User: I want to learn what is predicted to make a nanobody bind better to one surface of TonB, the energy transducer protein, from Acidocella. Which part of the target does the binder cover? These are my starting sequences.
Target, TonB: MNNMSYGTPAPPVPQAHRAMNLSLPMSDAQAVNAPELTIKGNIGADWNAALSKWVNDHKYYPEAAAAQGQQGSVQVEFTVDRQGNVTGLHMLSSSGSPFLDQAWMGMFADNQLPPFPPGTKDSHITVDATMHYEIVP
Starting nanobody: EVQLVESGGGLVQPGGSLRLSCAASGGLSSDDIMGWFRQAPGKEREFVAAILLLDGSTAYADSVKGRFTISADNSKNTAYLQMNSLKPEDTAVYYCAKIRDHRFGDWGQGTLVTVSS

The predicted pose of the binder on its target:
């Protein structure tokens, strides 16, 4: 009903922090890309699929970058433990946009990834993740 | 954990100015993005402005470029929105948000800005 903003009622409707495109007159160009994941270590393909699904479910185009027409690719590297906890997150390549860079980095910094499948021998797995932010007419 | 308190809203004539403040009681990190959004009655919440605290980079919606300026004072854990040349269409509840990622953004309670002719 009316969003009176008593604390945190505001975000339920338009996914302000998900796949937001509320103020942009552009087409749905923000949805174009599949992230590239390079997994370094011995872990089953079912984890690769789970990670890919997780990334695709969480990715978004930051509103601040979209409002300025900013595009580019961001590459990060991080380590994941058996419980999905991320450590060692750092940027390998910048998009040239601090908003795009922070969106990609923040996605991994603030979340727990899928846990390892049973039987995984490695205690830690290193992932290189690249996101291509493109606005397609 | 983080509390955001907006202030500075009010009634103003077209062409006037207001300065909104957003105080973050839980502190701000240099990696944080502070943003302002607004919601007019019967409309969806829309993006207004954002600032990355690390380097001061800013972004604005086209509808406010040249009229609104976002800034931050990291020592006071406060973001500001200077609104000049206000128009009736700027009438809305303005929300401050601490933007981390798509799932965990924190929101303030909002401050009403009314621009009446």
């Amino acid at each position: 009903m009316n969003n009176m903003s008593y604390g945190t009622p505001a975000p339920p409707v338009p996914q302000a922090h998900r796949a937001m495109n509320l103020s942009l007159p552009m087409s749905d160009a923000q949805a174009v890309n599949a992230p590239e994941l390079t997994i370094k270590g011995n872990i089953g393909a079912d984890w690769n699929a789970a990670l890919s699904k997780w990334v695709n479910d969480h990715k978004y185009y930051p509103e601040a970058a979209a409002a300025q027409g900013q595009q580019g690719s961001v590459q990060v590297e991080f380590t994941v433990d058996r419980q999905g906890n991320v450590t060692g997150l750092h940027m390998l390549s910048s998009s040239g946009s601090p908003f795009l860079d922070q969106a990609w980095m923040g996605m991994f910094a603030d979340n727990q990834l899928p846990p390892f499948p049973p039987g995984t021998k490695d205690s830690h797995i290193t992932v290189d993740a690249t996101m291509h932010y493109e606005i397609v007419p | 954990e983080v509390q955001l308190v907006e202030s500075g809203g009010g009634l103003v004539q077209p062409g006037g100015s207001l300065r909104l403040s957003c105080a973050a009681s839980g502190g701000l990190s240099s990696d944080d993005i502070m943003g302002w959004f607004r919601q007019a009655p019967g409309k969806e919440r829309e993006f207004v402005a954002a600032i990355l605290l690390l380097d001061g980079s800013t972004a604005y919606a086209d509808s406010v470029k040249g009229r609104f300026t976002i800034s931050a004072d990291n020592s006071k854990n406060t973001a500001y929105l200077q609104m000049n040349s206000l128009k009736p269409e700027d009438t809305a509840v303005y929300y401050c948000a601490k933007i981390r990622d798509h799932r965990f953004g924190d929101w303030g309670q909002g401050t009403l800005v009314t621009v009446s002719s």

Advisor: It covers a mostly helical patch. The target's Pro98, Phe99 and Gln102 form a largely greasy centre, with Ala64, Ala67 and Gln68 beside them. Glu63 and Asp110 add negative charge, and Tyr60 sits in a nearby loop. The binder's Ile33 (CDR1), Leu52, Ser57 and Ala59 (CDR2) pack around Phe99, while framework Phe37 and Phe47 cover Glu63 and the alanines. In CDR3, Arg100 forms a salt bridge with Asp110, Asp101 lies close to that same aspartate, and His102 packs on Tyr60. Numbering runs sequentially along each chain, not by an antibody scheme. Structures and binding outcomes alike come from a structure prediction model; nothing here is measured.

User: Is p.Leu52Arg with p.Arg100Tyr, one mutation in CDR2 and one in CDR3, an upgrade over the running best for binding?

Advisor: No, it's a large predicted downgrade, so the starting design remains the running best. Leu52 packs on the target's Pro98 and Phe99, and Arg100 pairs with Asp110. The model can't place either replacement reliably. A likely reason is that a charged side chain suits the greasy Pro98 and Phe99 poorly, while tyrosine can't replace arginine's positive charge. The two effects can't be separated here.

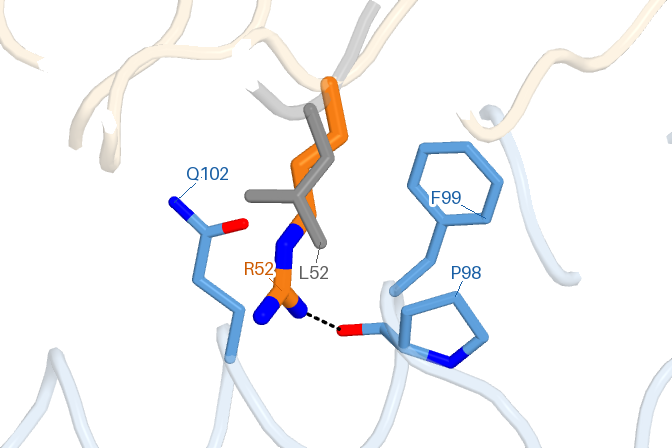
p.Leu52Arg near target residues Pro98, Phe99 and Gln102, with the old side chain in gray, the new one in orange and the target in blue. In every panel, a dashed line is a polar contact in that particular model; only those that persist from model to model count as bonds in the text.

User: If it isn't too much trouble, could you let me know whether p.Thr58Tyr, in CDR2, is likely to hurt the interaction with the target?

Advisor: Yes, it likely hurts it: predicted binding is worse, and the starting design stays in front. Thr58 makes only light contact with the target's Gln68 and Phe99. Tyrosine is much bulkier and may not fit at this close edge, though its position is too uncertain to show that.

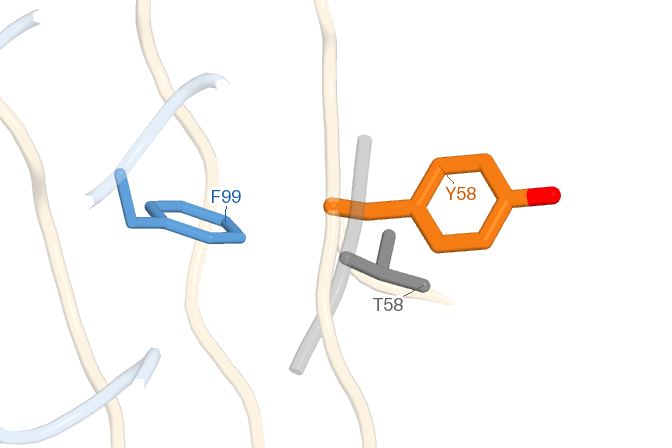
p.Thr58Tyr beside the target's Phe99.

User: When comparing with the running best, has the candidate with p.Thr58Leu, p.Ala59Thr and p.Asp101Tyr improved binding to the target?

Advisor: No, predicted binding has declined, and the starting design is kept. Ala59 packs against the target's Ala64, Gln68 and Phe99, Thr58 grazes the last two, and Asp101 sits near Asp110, a like charge. Tyrosine removes that negative charge, yet the candidate still falls behind. None of the three new side chains is placed with confidence, so the contacts don't show which one costs the most.

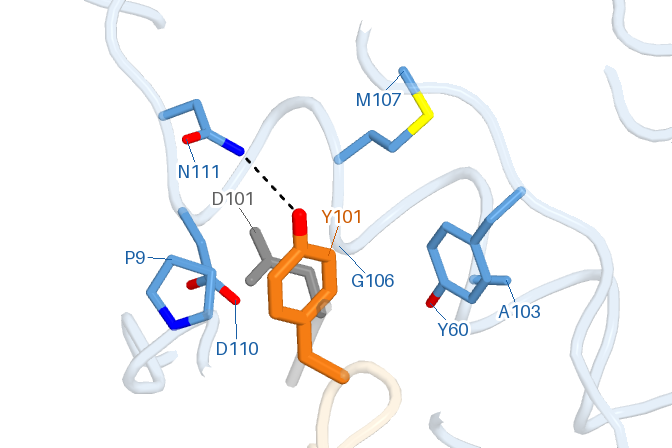
p.Asp101Tyr in CDR3, with target residues including Tyr60, Met107, Asp110 and Asn111.

User: Is the p.Ile99Ser variant, in CDR3, worth pursuing for binding?

Advisor: No, it's predicted to bind worse, and the starting design still leads. Ile99 has no steady contact with the target, and the serine can't be located reliably. The contacts therefore don't explain the drop.

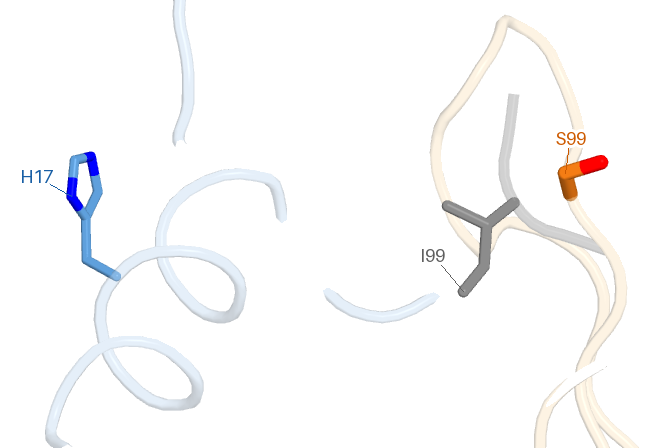
p.Ile99Ser in CDR3, with the target's His17.

User: If we swap in p.Ile99Ala together with p.Asp101Glu, does the binder hold onto the target any differently?

Advisor: Yes, it's predicted to lose hold, so the starting design carries on. Glutamate keeps the negative charge that Asp101 already places near the target's Asp110, so any repulsion there probably remains. Ile99 has no steady partner to lose, and the pair's separate effects are unknown. Neither new side chain has a dependable position.

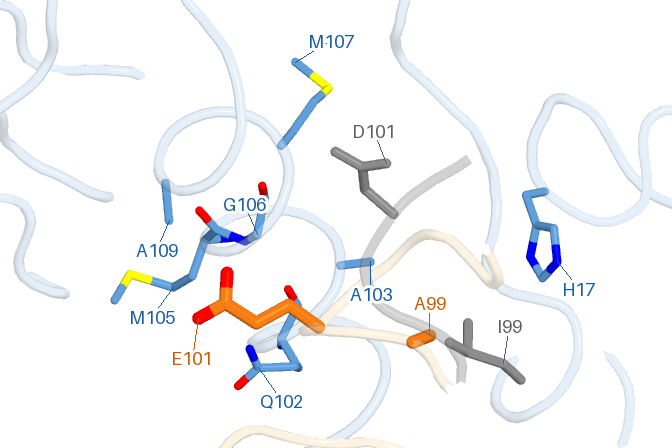
p.Ile99Ala and p.Asp101Glu laid onto the earlier design's pose, near target residues including His17, Gln102, Gly106 and Met107.

User: Does the variant with p.Leu54Arg in CDR2 and p.Asp101Gly in CDR3 represent an improvement in binding to the target?

Advisor: Yes, a large predicted improvement, and this candidate becomes the running best. Leu54 had no steady contact; Arg54 hydrogen-bonds to the target's Gln102. Gly101 forms a backbone-to-backbone hydrogen bond with Met107, and the negative charge near Asp110 is gone, which probably helps. The pose also shifts: Arg103 now packs on Tyr60, Phe104 on Asn21 and Trp107 on Met20, while His102 gives up its packing on His58 and Tyr60. The two mutations arrive together, so neither can claim the gain alone.

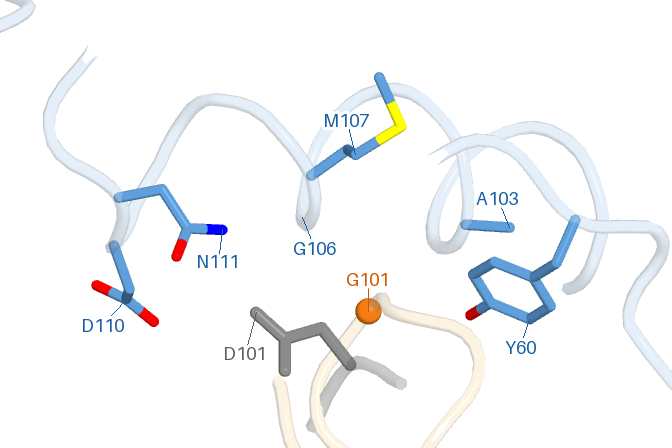
p.Asp101Gly in CDR3, with target residues including Tyr60, Met107, Asp110 and Asn111.

User: On top of that design, is the combination of p.Leu52Trp, p.Arg54Val and p.His102Phe an upgrade over the running best?

Advisor: No, it's a large predicted downgrade, and the Arg54/Gly101 design stays. Leu52 packs on the target's Pro98, Phe99 and Gln102, Arg54 hydrogen-bonds to Gln102, and the backbone of His102 hydrogen-bonds to Tyr60. Valine can't make a side-chain hydrogen bond, so losing Arg54's is one plausible cost. The model isn't sure where any of the three new residues sits, so the blame can't be divided.

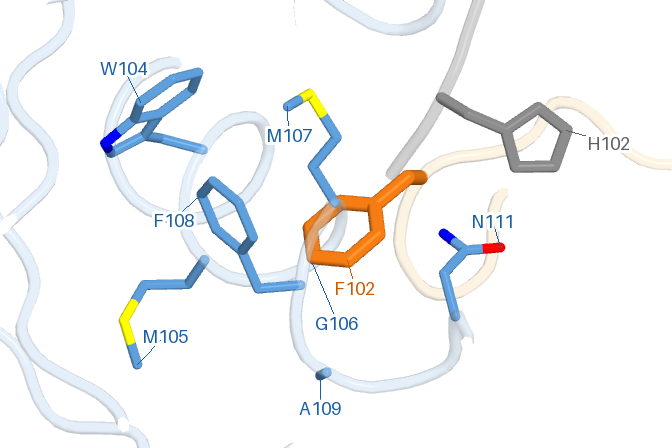
p.His102Phe laid onto the earlier design's pose, near target residues including Trp104, Gly106, Met107 and Asn111.

User: Is the candidate with p.Ser57Glu in CDR2 and p.Gly101Phe in CDR3 likely to hurt the interaction with the target?

Advisor: Yes, it likely hurts it, and by a large predicted margin; the running best is unchanged. Glu57 still packs on the target's Pro98 and Phe99, as Ser57 did. Phe101 packs on Gln102 and Gly106 but loses the glycine's backbone hydrogen bond with Met107, and the pose shifts. The bulk of phenylalanine may be what disturbs this close spot, although Glu57 could contribute.

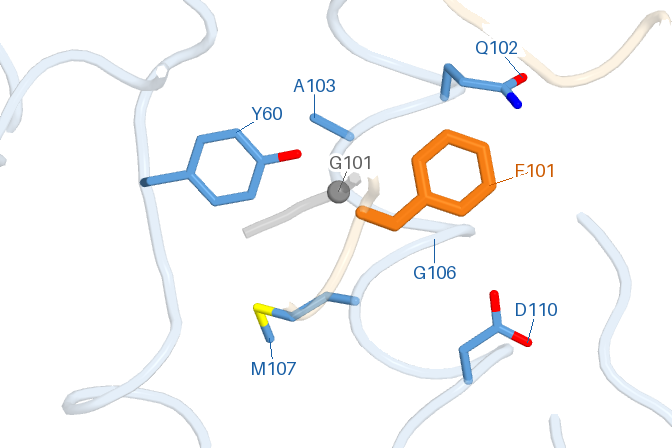
p.Gly101Phe beside target residues including Gln102, Gly106, Met107 and Asp110.

User: When comparing with the running best, could you kindly tell me if p.Ile51Pro, p.Arg100Tyr and p.Phe104Pro together have improved binding to the target?

Advisor: No, predicted binding has declined sharply, and the Arg54/Gly101 design holds its place. Phe104 packs on the target's Ala19, Met20 and Asn21, whereas Ile51 and Arg100 only lightly touch Phe99 and Gly106. Proline lacks phenylalanine's aromatic ring, so that packing is probably weakened. The new residues have no trustworthy placement, and the three effects remain tangled.

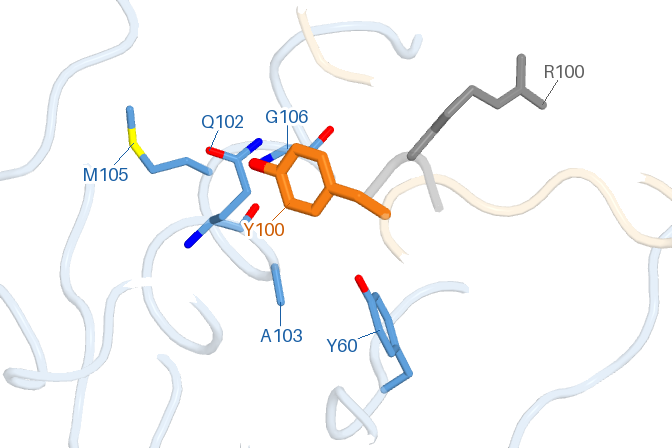
p.Arg100Tyr laid onto the earlier design's pose, near target residues including Tyr60, Gln102 and Gly106.

User: Is the p.Ile33Val variant, in CDR1, worth pursuing for binding?

Advisor: Yes, it's predicted to bind better, and it becomes the running best. Val33 packs on the target's Phe99 and Gln102 just as Ile33 did. The pose shifts, and Trp107 even loses its packing on Leu22. Valine is slightly smaller and still greasy, so it suits this spot, but the contacts don't explain why it is predicted to do better.

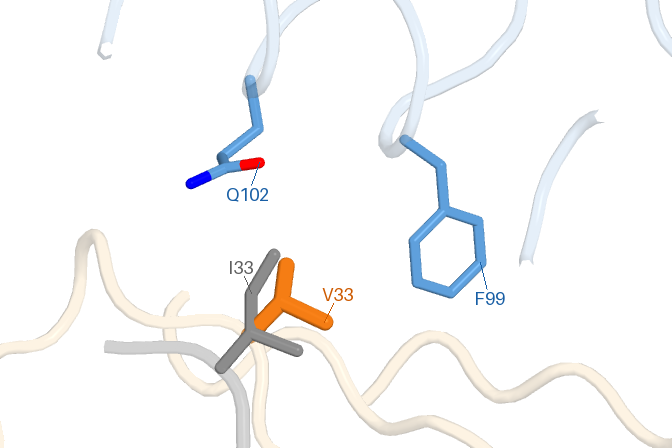
p.Ile33Val against the target's Phe99 and Gln102.

User: If we swap p.Thr58Ile and p.Gly101Met into that design, does the binder hold onto the target any differently?

Advisor: Yes, it's predicted to lose much of its hold, so the Val33 design is kept. Ile58 touches the target's Gln68 and Phe99 as lightly as Thr58 did. At 101, the glycine's backbone hydrogen bond to Asn111 gives way to light contacts, including with Asn111 itself. Arg54 regains a hydrogen bond to Gln102 and Trp107 packs on Leu22 again, but Val33 no longer packs on Gln102. The lost bond at 101 may matter most, though the pair isn't separated.

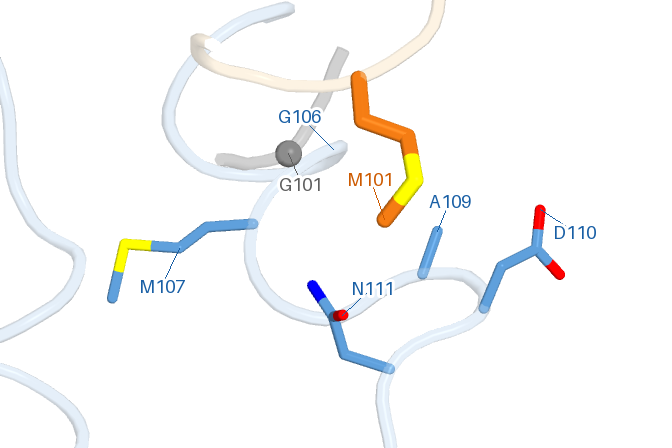
p.Gly101Met near target residues including Gly106, Met107, Asp110 and Asn111.

User: Does the variant with p.Ser57Ala in CDR2, plus p.Ile99Glu and p.Arg103Pro in CDR3, represent an improvement in binding to the target?

Advisor: Yes, a predicted improvement, and it takes over as the running best. Ala57 keeps the packing on the target's Pro98 and Phe99, and Glu99 still packs on Tyr60, as Ile99 did in the previous design. Arg103 only brushed several residues, whereas Pro103 packs on Tyr60, which may help. As the pose shifts, Phe104 moves from Asn21 to Glu63, and Val33 loses its packing on Gln102. The three mutations share the credit.

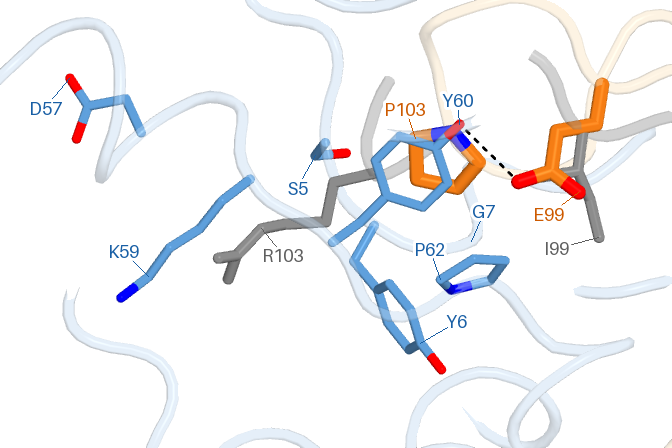
p.Ile99Glu and p.Arg103Pro near target residues including Tyr6, Lys59, Tyr60 and Pro62.

User: Is the candidate with p.Asp31Glu, p.Leu52Met and p.Pro103Ile an upgrade over the running best?

Advisor: No, it's a large predicted downgrade, and the Ala57/Glu99/Pro103 design stays. Met52 keeps Leu52's packing on the target's Pro98, Phe99 and Gln102. But the backbone hydrogen bond from residue 31 to Gln102 is gone, and Ile103 only skims Glu63 instead of packing on Tyr60. Those two losses probably contribute, in unknown proportion.

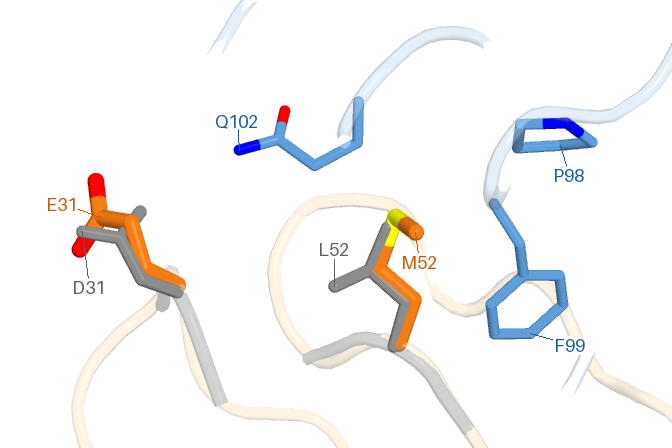
p.Asp31Glu and p.Leu52Met near the target's Pro98, Phe99 and Gln102, with the old binder laid onto the new pose.

User: Is p.Arg100Ile, in CDR3, likely to hurt the interaction with the target?

Advisor: Yes, it likely hurts it, with a large predicted loss; the running best is unchanged. Arg100 forms a salt bridge with the target's Asp110, while Ile100 only lightly touches that residue. The pose shifts, and Phe104 loses its packing on Glu63. This is a single mutation, so the drop belongs to it, most likely because an uncharged side chain can't answer the aspartate's charge.

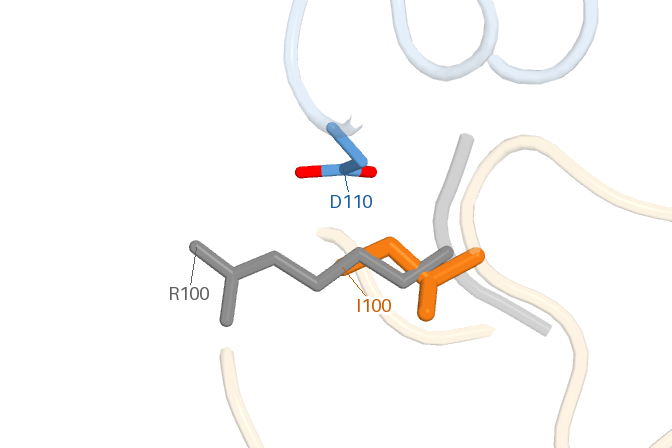
p.Arg100Ile beside the target's Asp110.

User: When comparing with the running best, has the version with p.Asp31Leu, p.His102Gly and p.Pro103Arg improved binding to the target?

Advisor: No, predicted binding has declined, and the running best stands. Leu31 keeps the backbone hydrogen bond to the target's Gln102 and adds packing there. Gly102 lightly touches more residues than His102 did, and Arg103 still packs on Tyr60. The one clear loss is Glu99's packing on Tyr60 as the pose shifts, which hardly accounts for the result.

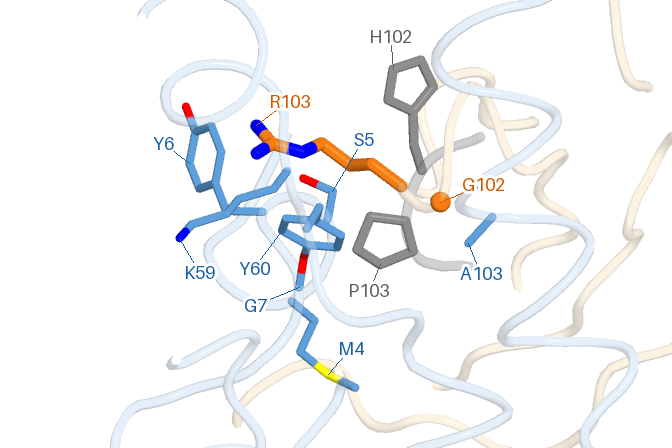
p.His102Gly and p.Pro103Arg near target residues including Tyr6, Lys59, Tyr60 and Ala103.

User: Which design comes out on top, and what does this target want from a binder?

Advisor: The best is the candidate that brought in Ala57, Glu99 and Pro103, on top of Arg54, Gly101 and Val33. It's predicted to bind far better than the starting design.
Best design: EVQLVESGGGLVQPGGSLRLSCAASGGLSSDDVMGWFRQAPGKEREFVAAILLRDGATAYADSVKGRFTISADNSKNTAYLQMNSLKPEDTAVYYCAKERGHPFGDWGQGTLVTVSS

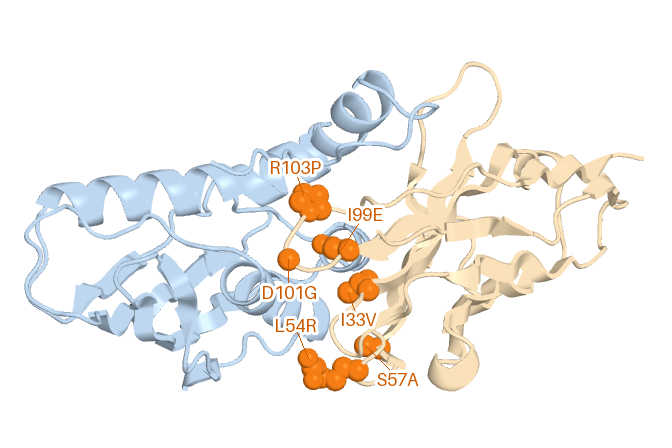
The whole final complex, with the target in pale blue, the binder in pale orange and the side chains that differ from the start as orange spheres.

For the greasy centre around the target's Pro98 and Phe99, the predictions favor compact, uncharged side chains: Val33, Leu52, Ala57 and Ala59. Val33 is supported by a mutation made alone. Arginine, tryptophan and methionine at 52 all appear in losing candidates, but always with other mutations. Position 58 seems best left as threonine: tyrosine fails alone, and leucine and isoleucine fail in company.

Facing Asp110, the predictions favor a positive charge at 100. Isoleucine there is costly by itself, and both candidates with tyrosine also lose. Next door, Gly101 is favored; aspartate adds a like charge, and the candidates with larger side chains there all fall short, though never in isolation.

Around Tyr60, Glu99 and Pro103 belong to the best design, but they arrived together with Ala57. Serine at 99 does worse alone in the starting design, so this position matters even where no steady contact is seen. Phe37, Phe47 and Phe104 cover Glu63, and Asp31 offers a backbone hydrogen bond to Gln102; both replacements tried at 31 sit in losing combinations. What the predictions suggest avoiding, then, is charge at 52, bulk at 58 or 101, and the loss of arginine at 100.